# Mutating a nanobody against a Panagrolaimus tautomerase-domain protein

The target is the tautomerase cis-CaaD-like domain-containing protein from Panagrolaimus sp. ES5.

Target sequence: MPFHRFYHSPGQFSKEDKQKLSEAITQLYIEAANLPAFYVVVQFIPIEENNFMVGSKSTNNFVRISIQHIARGFESYEQSKGFFKKYESILEPFIKDRGLDWEVEIEQIDRNLCHENGLSLPPSGSDAEKEWVRLNKAVPY

Starting nanobody, numbered sequentially along the chain: QVQLQESGGGLVQAGGSLRLSCAASGNTSGVYLDGWYRQAPGKEREFVAAIYKNDTINYADSVKGRFTISRDNAKNTVYLQMNSLKPEDTAVYYCASIKNGYWGQGTQVTVSS

Predicted structure:
Amino acid sequence: MPFHRFYHSPGQFSKEDKQKLSEAITQLYIEAANLPAFYVVVQFIPIEENNFMVGSKSTNNFVRISIQHIARGFESYEQSKGFFKKYESILEPFIKDRGLDWEVEIEQIDRNLCHENGLSLPPSGSDAEKEWVRLNKAVPY
Amino acid sequence: QVQLQESGGGLVQAGGSLRLSCAASGNTSGVYLDGWYRQAPGKEREFVAAIYKNDTINYADSVKGRFTISRDNAKNTVYLQMNSLKPEDTAVYYCASIKNGYWGQGTQVTVSS
Repeated sequence: MPFHRFYHSPGQFSKEDKQKLSEAITQLYIEAANLPAFYVVVQFIPIEENNFMVGSKSTNNFVRISIQHIARGFESYEQSKGFFKKYESILEPFIKDRGLDWEVEIEQIDRNLCHENGLSLPPSGSDAEKEWVRLNKAVPY
Repeated sequence: QVQLQESGGGLVQAGGSLRLSCAASGNTSGVYLDGWYRQAPGKEREFVAAIYKNDTINYADSVKGRFTISRDNAKNTVYLQMNSLKPEDTAVYYCASIKNGYWGQGTQVTVSS
């Protein structure tokens, strides 16, 4: 459900980098919302330099990050600033500290338009959601 | 205008070693050398190694443990020590300034069996 796509140049992230980023991002949502871990999906999409333009110029130094959130959006700009601060601190050793530029954007989708293994999402805080957390998988409810 | 020039390529037998160097020339103010790429005939250019601004180092899996990237900031030079070379390492090797988008002209490395 939290879906993070990293569009990047080939070789910008090692296997270790990808694992550490995925773990930190997953932990962010577990701590904030106690989501089942399997809800958090992180993908790394390498884009060859001739296919990646910023300001009409090819680049090897830019990371574009698209985030899809399901359920509620931010209720205020201040709440979204809190998320970006936490999220971008996770990114810092992998992107900012390496001298790379980046852009993060977030889009919301309707939770009623998301299925896990053919199942509708259980309501937040329900016994079914707690069972999905415990099992770390979607089960009928 | 900035020029990146690789050196140290050549012909070497399998199991041998080479050390590549890359130096920036011209108006190098703000130029930062941090990466090596390679291109074999008929293949796309592939990542080999990077050393980032914070000294974090990444290697392609195919070269990890055999190649070592290093940098001398005082000389504005980046190096690639290549040990235990294999025929599969045969390629033109390019240095790069990833942040600045500059590429070198390339140096041929040929590993004979």

All structures and outcomes here come from a structure prediction model, not from measurement, and real binding may differ.

## Round 1: What do N to G at position 54 and I to K at position 98 do?

Prediction: The modelled interaction gets much weaker. The binder's N54, in CDR2, lay against target D97 and R98, with a backbone hydrogen bond to D97, while I98 in CDR3 touched target N60 and N61. The double mutant has no reliable placement, and either change could be responsible.

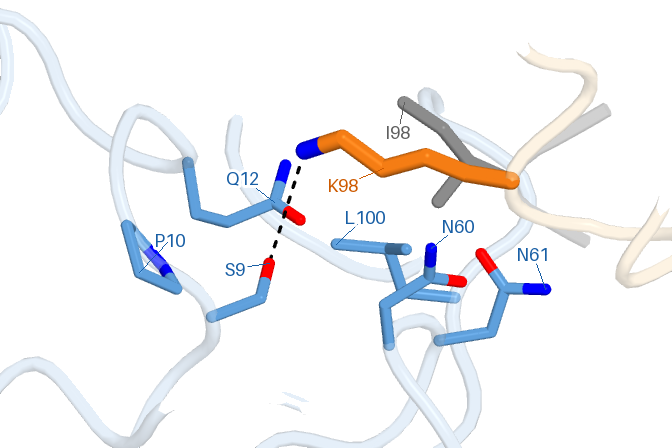
I to K at position 98 near target N60 and N61, with the old side chain gray, the new one orange and target residues blue. In every panel, a dashed line is a polar contact in that particular model; the text counts only contacts that most of the models share.

## Round 2: How does N to I at position 54 fare?

Prediction: Predicted affinity falls sharply. Asparagine's contacts with target D97 and R98 give way to an uncertain pose. A branched, nonpolar side chain may suit this charged patch poorly, or disturb the loop shape behind the backbone hydrogen bond.

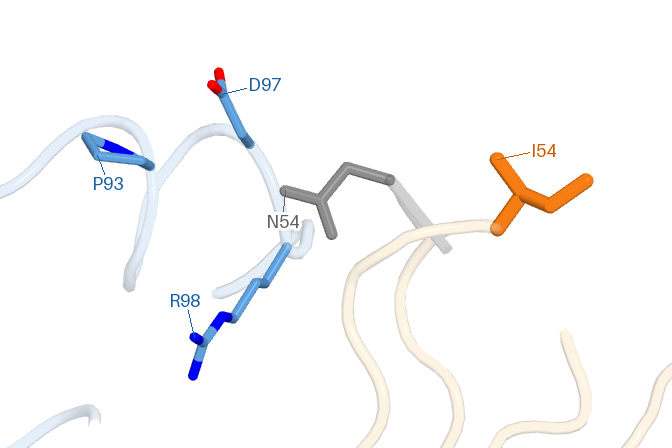
N to I at position 54, overlaid on the earlier pose near target D97 and R98.

## Round 3: What about I to L at position 57?

Prediction: This mutation is predicted to be highly deleterious. I57, in CDR2, has no lasting contact with the target, yet the model cannot confidently dock the leucine variant. The contacts do not explain why.

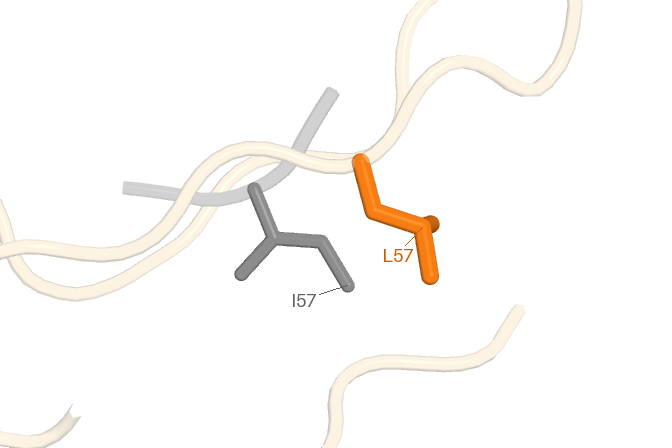
I to L at position 57, with no target residue close enough to draw.

## Round 4: What follows from N to Y at position 58?

Prediction: The modelled interaction weakens greatly. The binder's N58, in CDR2, hydrogen-bonded to target D17 and the backbone of Q12, and rested against S14. With tyrosine no clear pose emerges, perhaps because the ring cannot reproduce a small amide's close bonding.

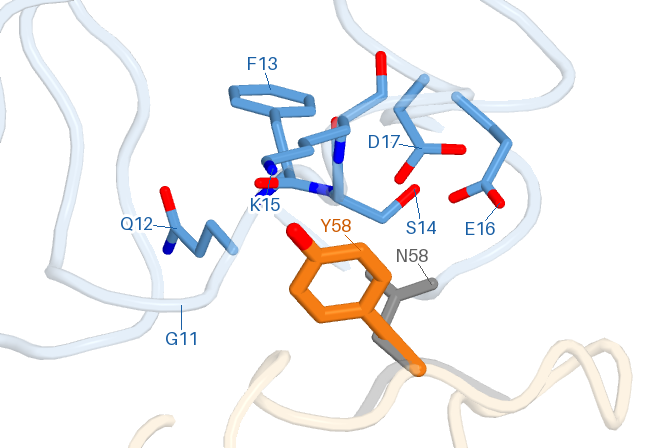
N to Y at position 58, overlaid on the earlier pose near target Q12, S14 and D17.

## Round 5: How do Y to R at position 52 and N to A at position 54 combine?

Prediction: The pair is predicted to be very harmful, leaving the binding mode unresolved. Y52, in CDR2, packed against target Q12 and R98 and hydrogen-bonded to the G11 and Q12 backbone. Arginine might repel target R98, but alanine also removes the N54 amide, so the cause is unclear.

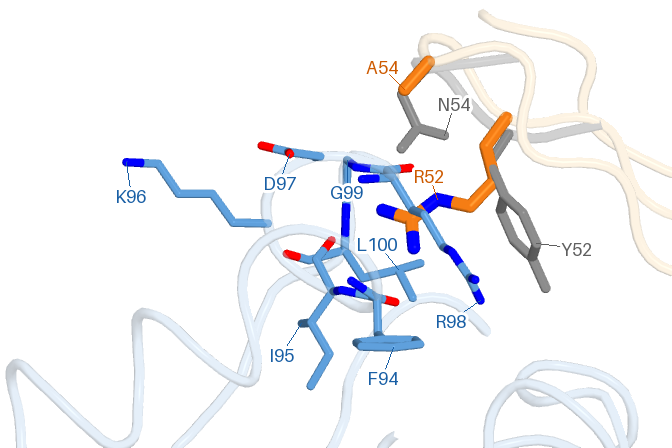
Y to R at position 52 and N to A at position 54, overlaid on the earlier pose near target D97 and R98.

## Round 6: What happens with N to D at position 58?

Prediction: Predicted affinity drops steeply, and the pose becomes uncertain. Aspartate matches asparagine's size but cannot donate hydrogen bonds, and it would bring negative charge close to target D17. Both could matter.

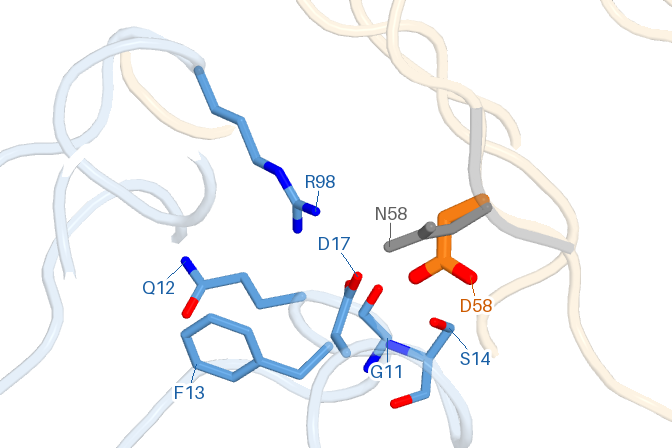
N to D at position 58, overlaid on the earlier pose near target Q12 and D17.

## Round 7: How does Y to S at position 52 play out?

Prediction: The modelled interaction becomes far weaker, with no dependable pose. Serine keeps a hydroxyl but is probably too short to replace the ring's packing against target Q12 and R98.

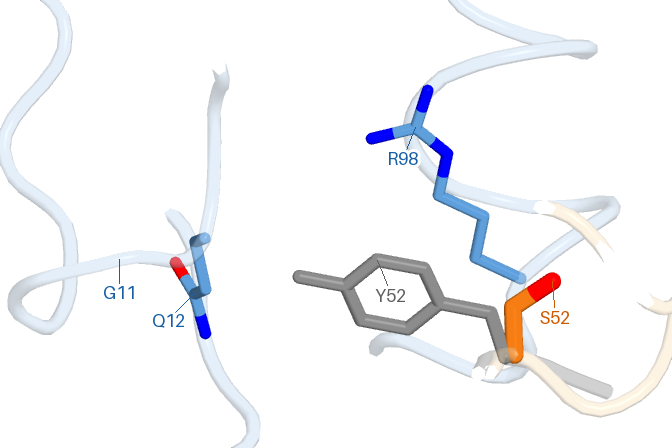
Y to S at position 52, overlaid on the earlier pose near target G11, Q12 and R98.

## Round 8: What does K to D at position 53 do?

Prediction: The charge reversal is predicted to be strongly deleterious. The binder's K53, in CDR2, lay along target R98 and G99, and the variant finds no convincing placement. Aspartate may be too short for that packing, or be repelled by target D97.

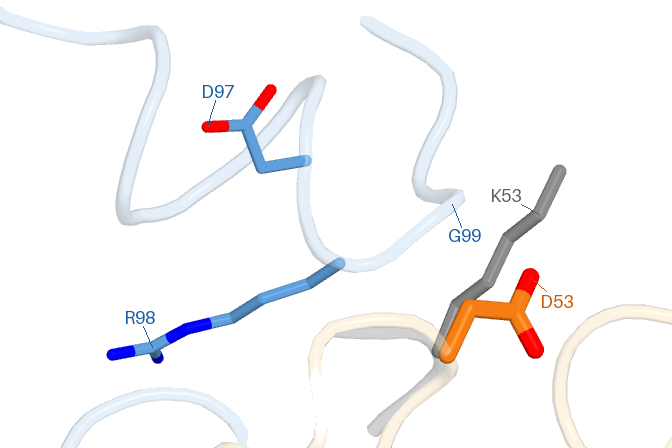
K to D at position 53, overlaid on the earlier pose near target D97, R98 and G99.

## Round 9: What about Y to F at position 52 with D to G at position 55?

Prediction: Predicted affinity rises, and this design becomes the incumbent. F52 still packs against target Q12 and R98, although the hydroxyl's hydrogen bonds disappear, as does the binder's K53 contact with target R98. Position 55 makes no stable contact before or after. Glycine might ease the CDR2 turn, but neither mutation can be credited alone.

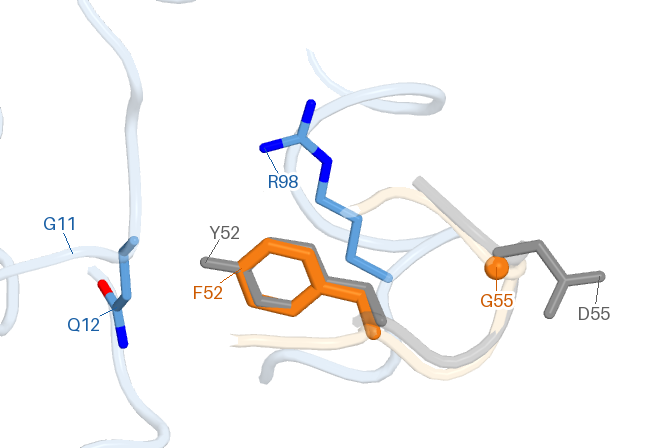
Y to F at position 52 and D to G at position 55, with target G11, Q12 and R98.

## Round 10: How does Y to R at position 32 fare?

Prediction: This CDR1 mutation is predicted to be beneficial and joins the incumbent. Neither side chain touches the target consistently. Elsewhere, the binder's D61 loses a salt bridge to target K15, and its W103 loses a hydrogen bond to target E49, so the contacts leave the gain unexplained.

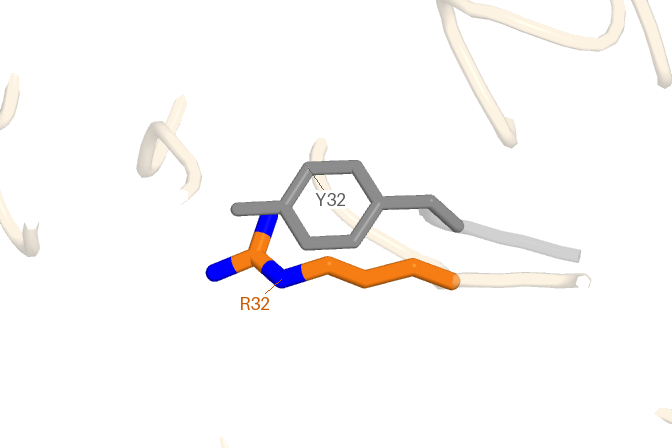
Y to R at position 32, with no target residue close enough to draw.

## Round 11: What follows from F to Y at position 52 and N to Y at position 58?

Prediction: The modelled interaction gets much weaker, and the model settles on no pose. In the incumbent, F52 packs against target Q12 and R98, and N58 hydrogen-bonds to the target's G11 and Q12 backbone. Y58 is the likelier cause, given round 4 and the starting design's tolerance of Y52.

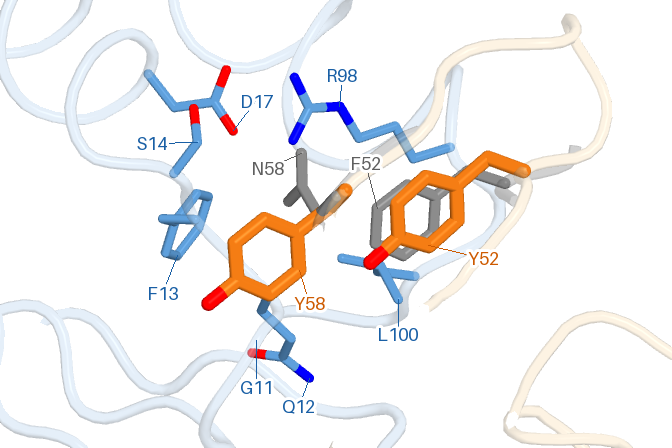
F to Y at position 52 and N to Y at position 58, overlaid on the earlier pose near target G11, Q12 and R98.

## Round 12: What happens with I to R at position 98?

Prediction: The modelled interaction gets stronger, and the mutation is kept. Isoleucine only rested against target N60, whereas arginine hydrogen-bonds to its backbone, suggesting that a long donor suits this polar loop. The binder's F52 also gains contact with target L100, K53 again meets target R98, and D61 recovers its salt bridge to target K15.

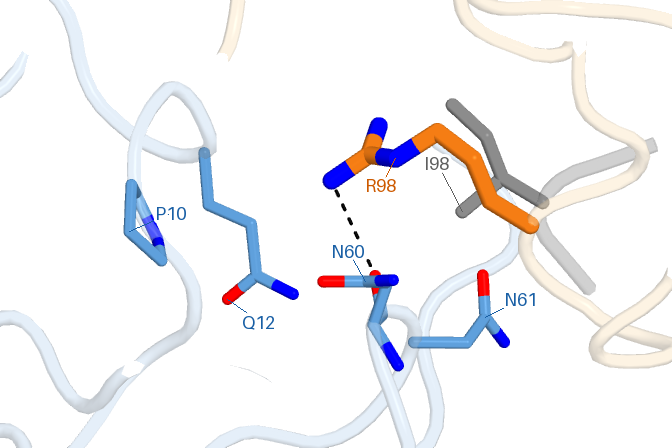
I to R at position 98, near target N60 and N61.

## Round 13: How does F to N at position 52 play out?

Prediction: Predicted affinity falls a long way. The ring packed against target Q12, R98 and L100, and with asparagine the docking is unreliable. As with serine, a small polar residue seems unable to fill this space.

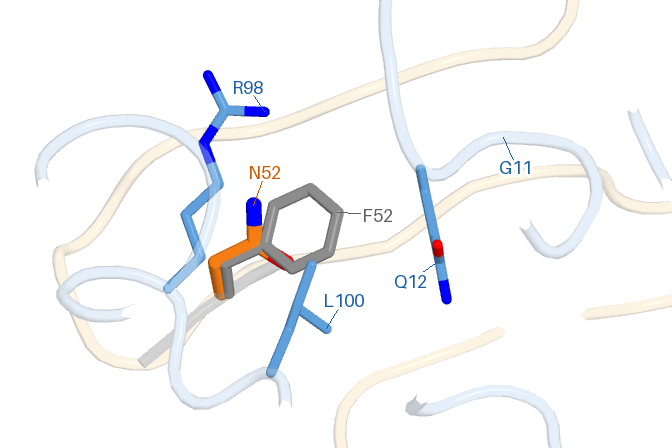
F to N at position 52, overlaid on the earlier pose near target Q12, R98 and L100.

## Round 14: What do N to L at position 54 and K to L at position 99 do?

Prediction: Together they are predicted to be very harmful. N54 contacted target D97 and R98, and K99 in CDR3 touched target N61, but the mutant has no trustworthy pose. Round 2 casts suspicion on position 54, though the effects cannot be separated.

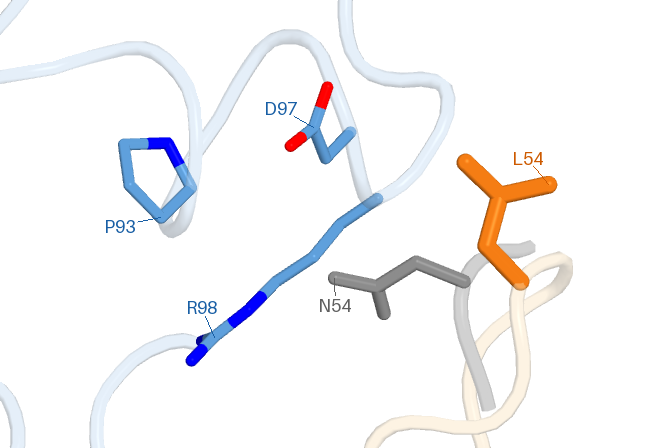
N to L at position 54, near target P93, D97 and R98.

## Round 15: What about K to F at position 99?

Prediction: The modelled interaction weakens. Where lysine packed against target N61, F99 forms a backbone hydrogen bond to it, and the binder's D61 gains packing against target K15. However, CDR2 loses its F52 contact with target L100, its K53 packing on target R98 and its N54 hydrogen bond to target D97. The bulky ring may shift the whole binder.

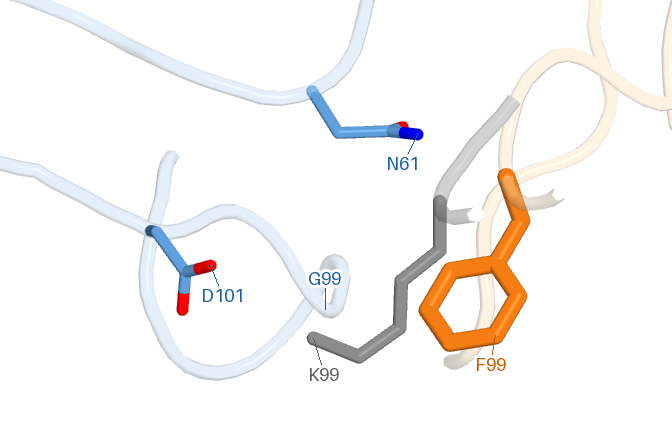
K to F at position 99, near target N61, G99 and D101.

## Round 16: How does K to T at position 99 fare?

Prediction: The mutation is predicted to be neutral, and the incumbent stays. Threonine only grazes target N61, and the binder's K53 stops packing on target R98. Lysine's length and charge appear dispensable here.

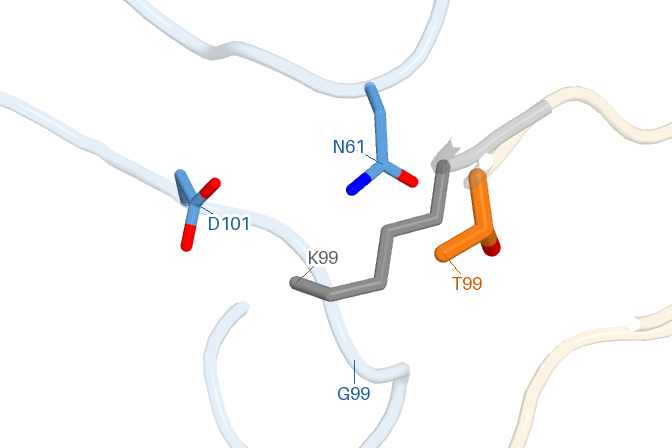
K to T at position 99, near target N61, G99 and D101.

## Round 17: What does N to D at position 58 do in the current incumbent?

Prediction: Predicted affinity plunges, with no well-defined pose, as in round 6. N58 hydrogen-bonds to the target's G11 and Q12 backbone, probably as a donor, a role aspartate cannot fill.

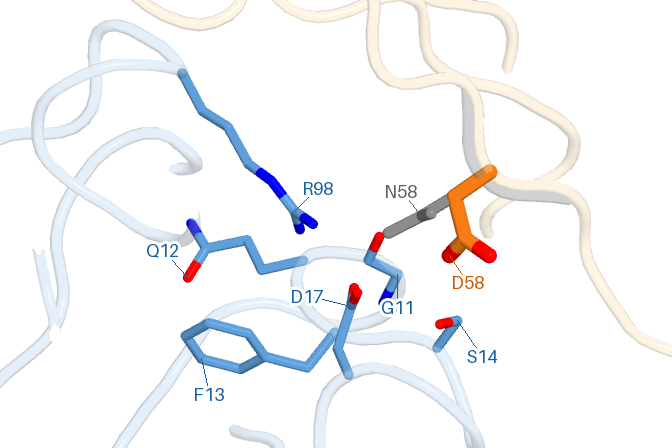
N to D at position 58, overlaid on the earlier pose near target G11, Q12 and D17.

## Round 18: How do N to V at position 58 and R to I at position 98 combine?

Prediction: The pair is predicted to be strongly deleterious. V58 touches target G11 and S14, and I98 touches target N60, but both replace hydrogen bonds with packing alone. The binder's F52 also loses target L100, and K53 loses its packing and backbone hydrogen bond with target R98. Undoing round 12 probably accounts for some of the drop, but valine's share is unknown.

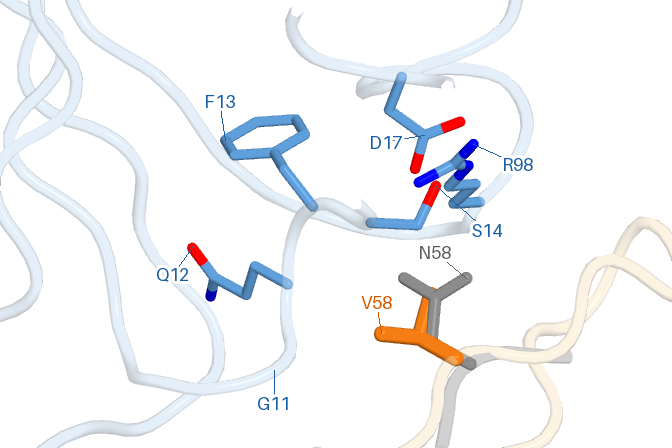
N to V at position 58, near target G11, Q12 and S14.

## What the predictions favor

The best design is the incumbent from round 12, carrying Y to R at position 32, Y to F at 52, D to G at 55 and I to R at 98. It has a confidently modelled interface and a predicted affinity far above the start.

Final sequence: QVQLQESGGGLVQAGGSLRLSCAASGNTSGVRLDGWYRQAPGKEREFVAAIFKNGTINYADSVKGRFTISRDNAKNTVYLQMNSLKPEDTAVYYCASRKNGYWGQGTQVTVSS

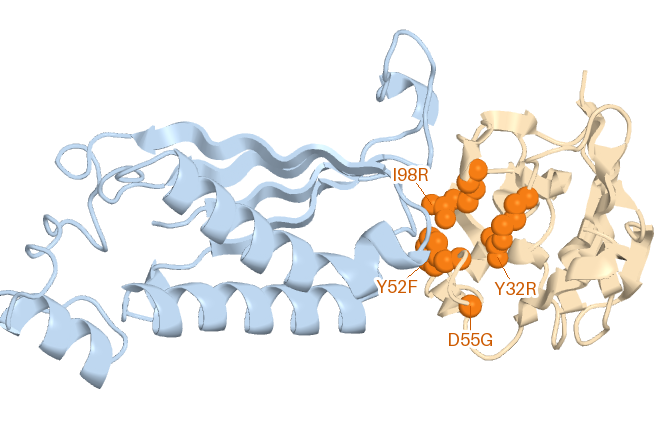
The final complex, with the target pale blue, the binder pale orange and mutated side chains as orange spheres.

CDR2 appears to carry the interface, spanning the target's G11–Q12 loop and its D97–L100 stretch. The predictions favor an aromatic ring at binder position 52, lysine over aspartate at 53, and asparagine at 54 and 58, where hydrogen bonds reach the target's backbone. In CDR3, they favor arginine at 98 for target N60, while 99 accepts lysine or threonine. The framework adds salt bridges from R45 to target E49 and from D61 to target K15, with F47 against target P10 and G11 and W103 against target E49, though none of these binder positions was varied.

The modelled results argue against small polar residues at binder position 52, aspartate at 53 or 58, tyrosine at 58, isoleucine at 54 and phenylalanine at 99. They also favor R32 and I57, even though neither makes a steady contact with the target.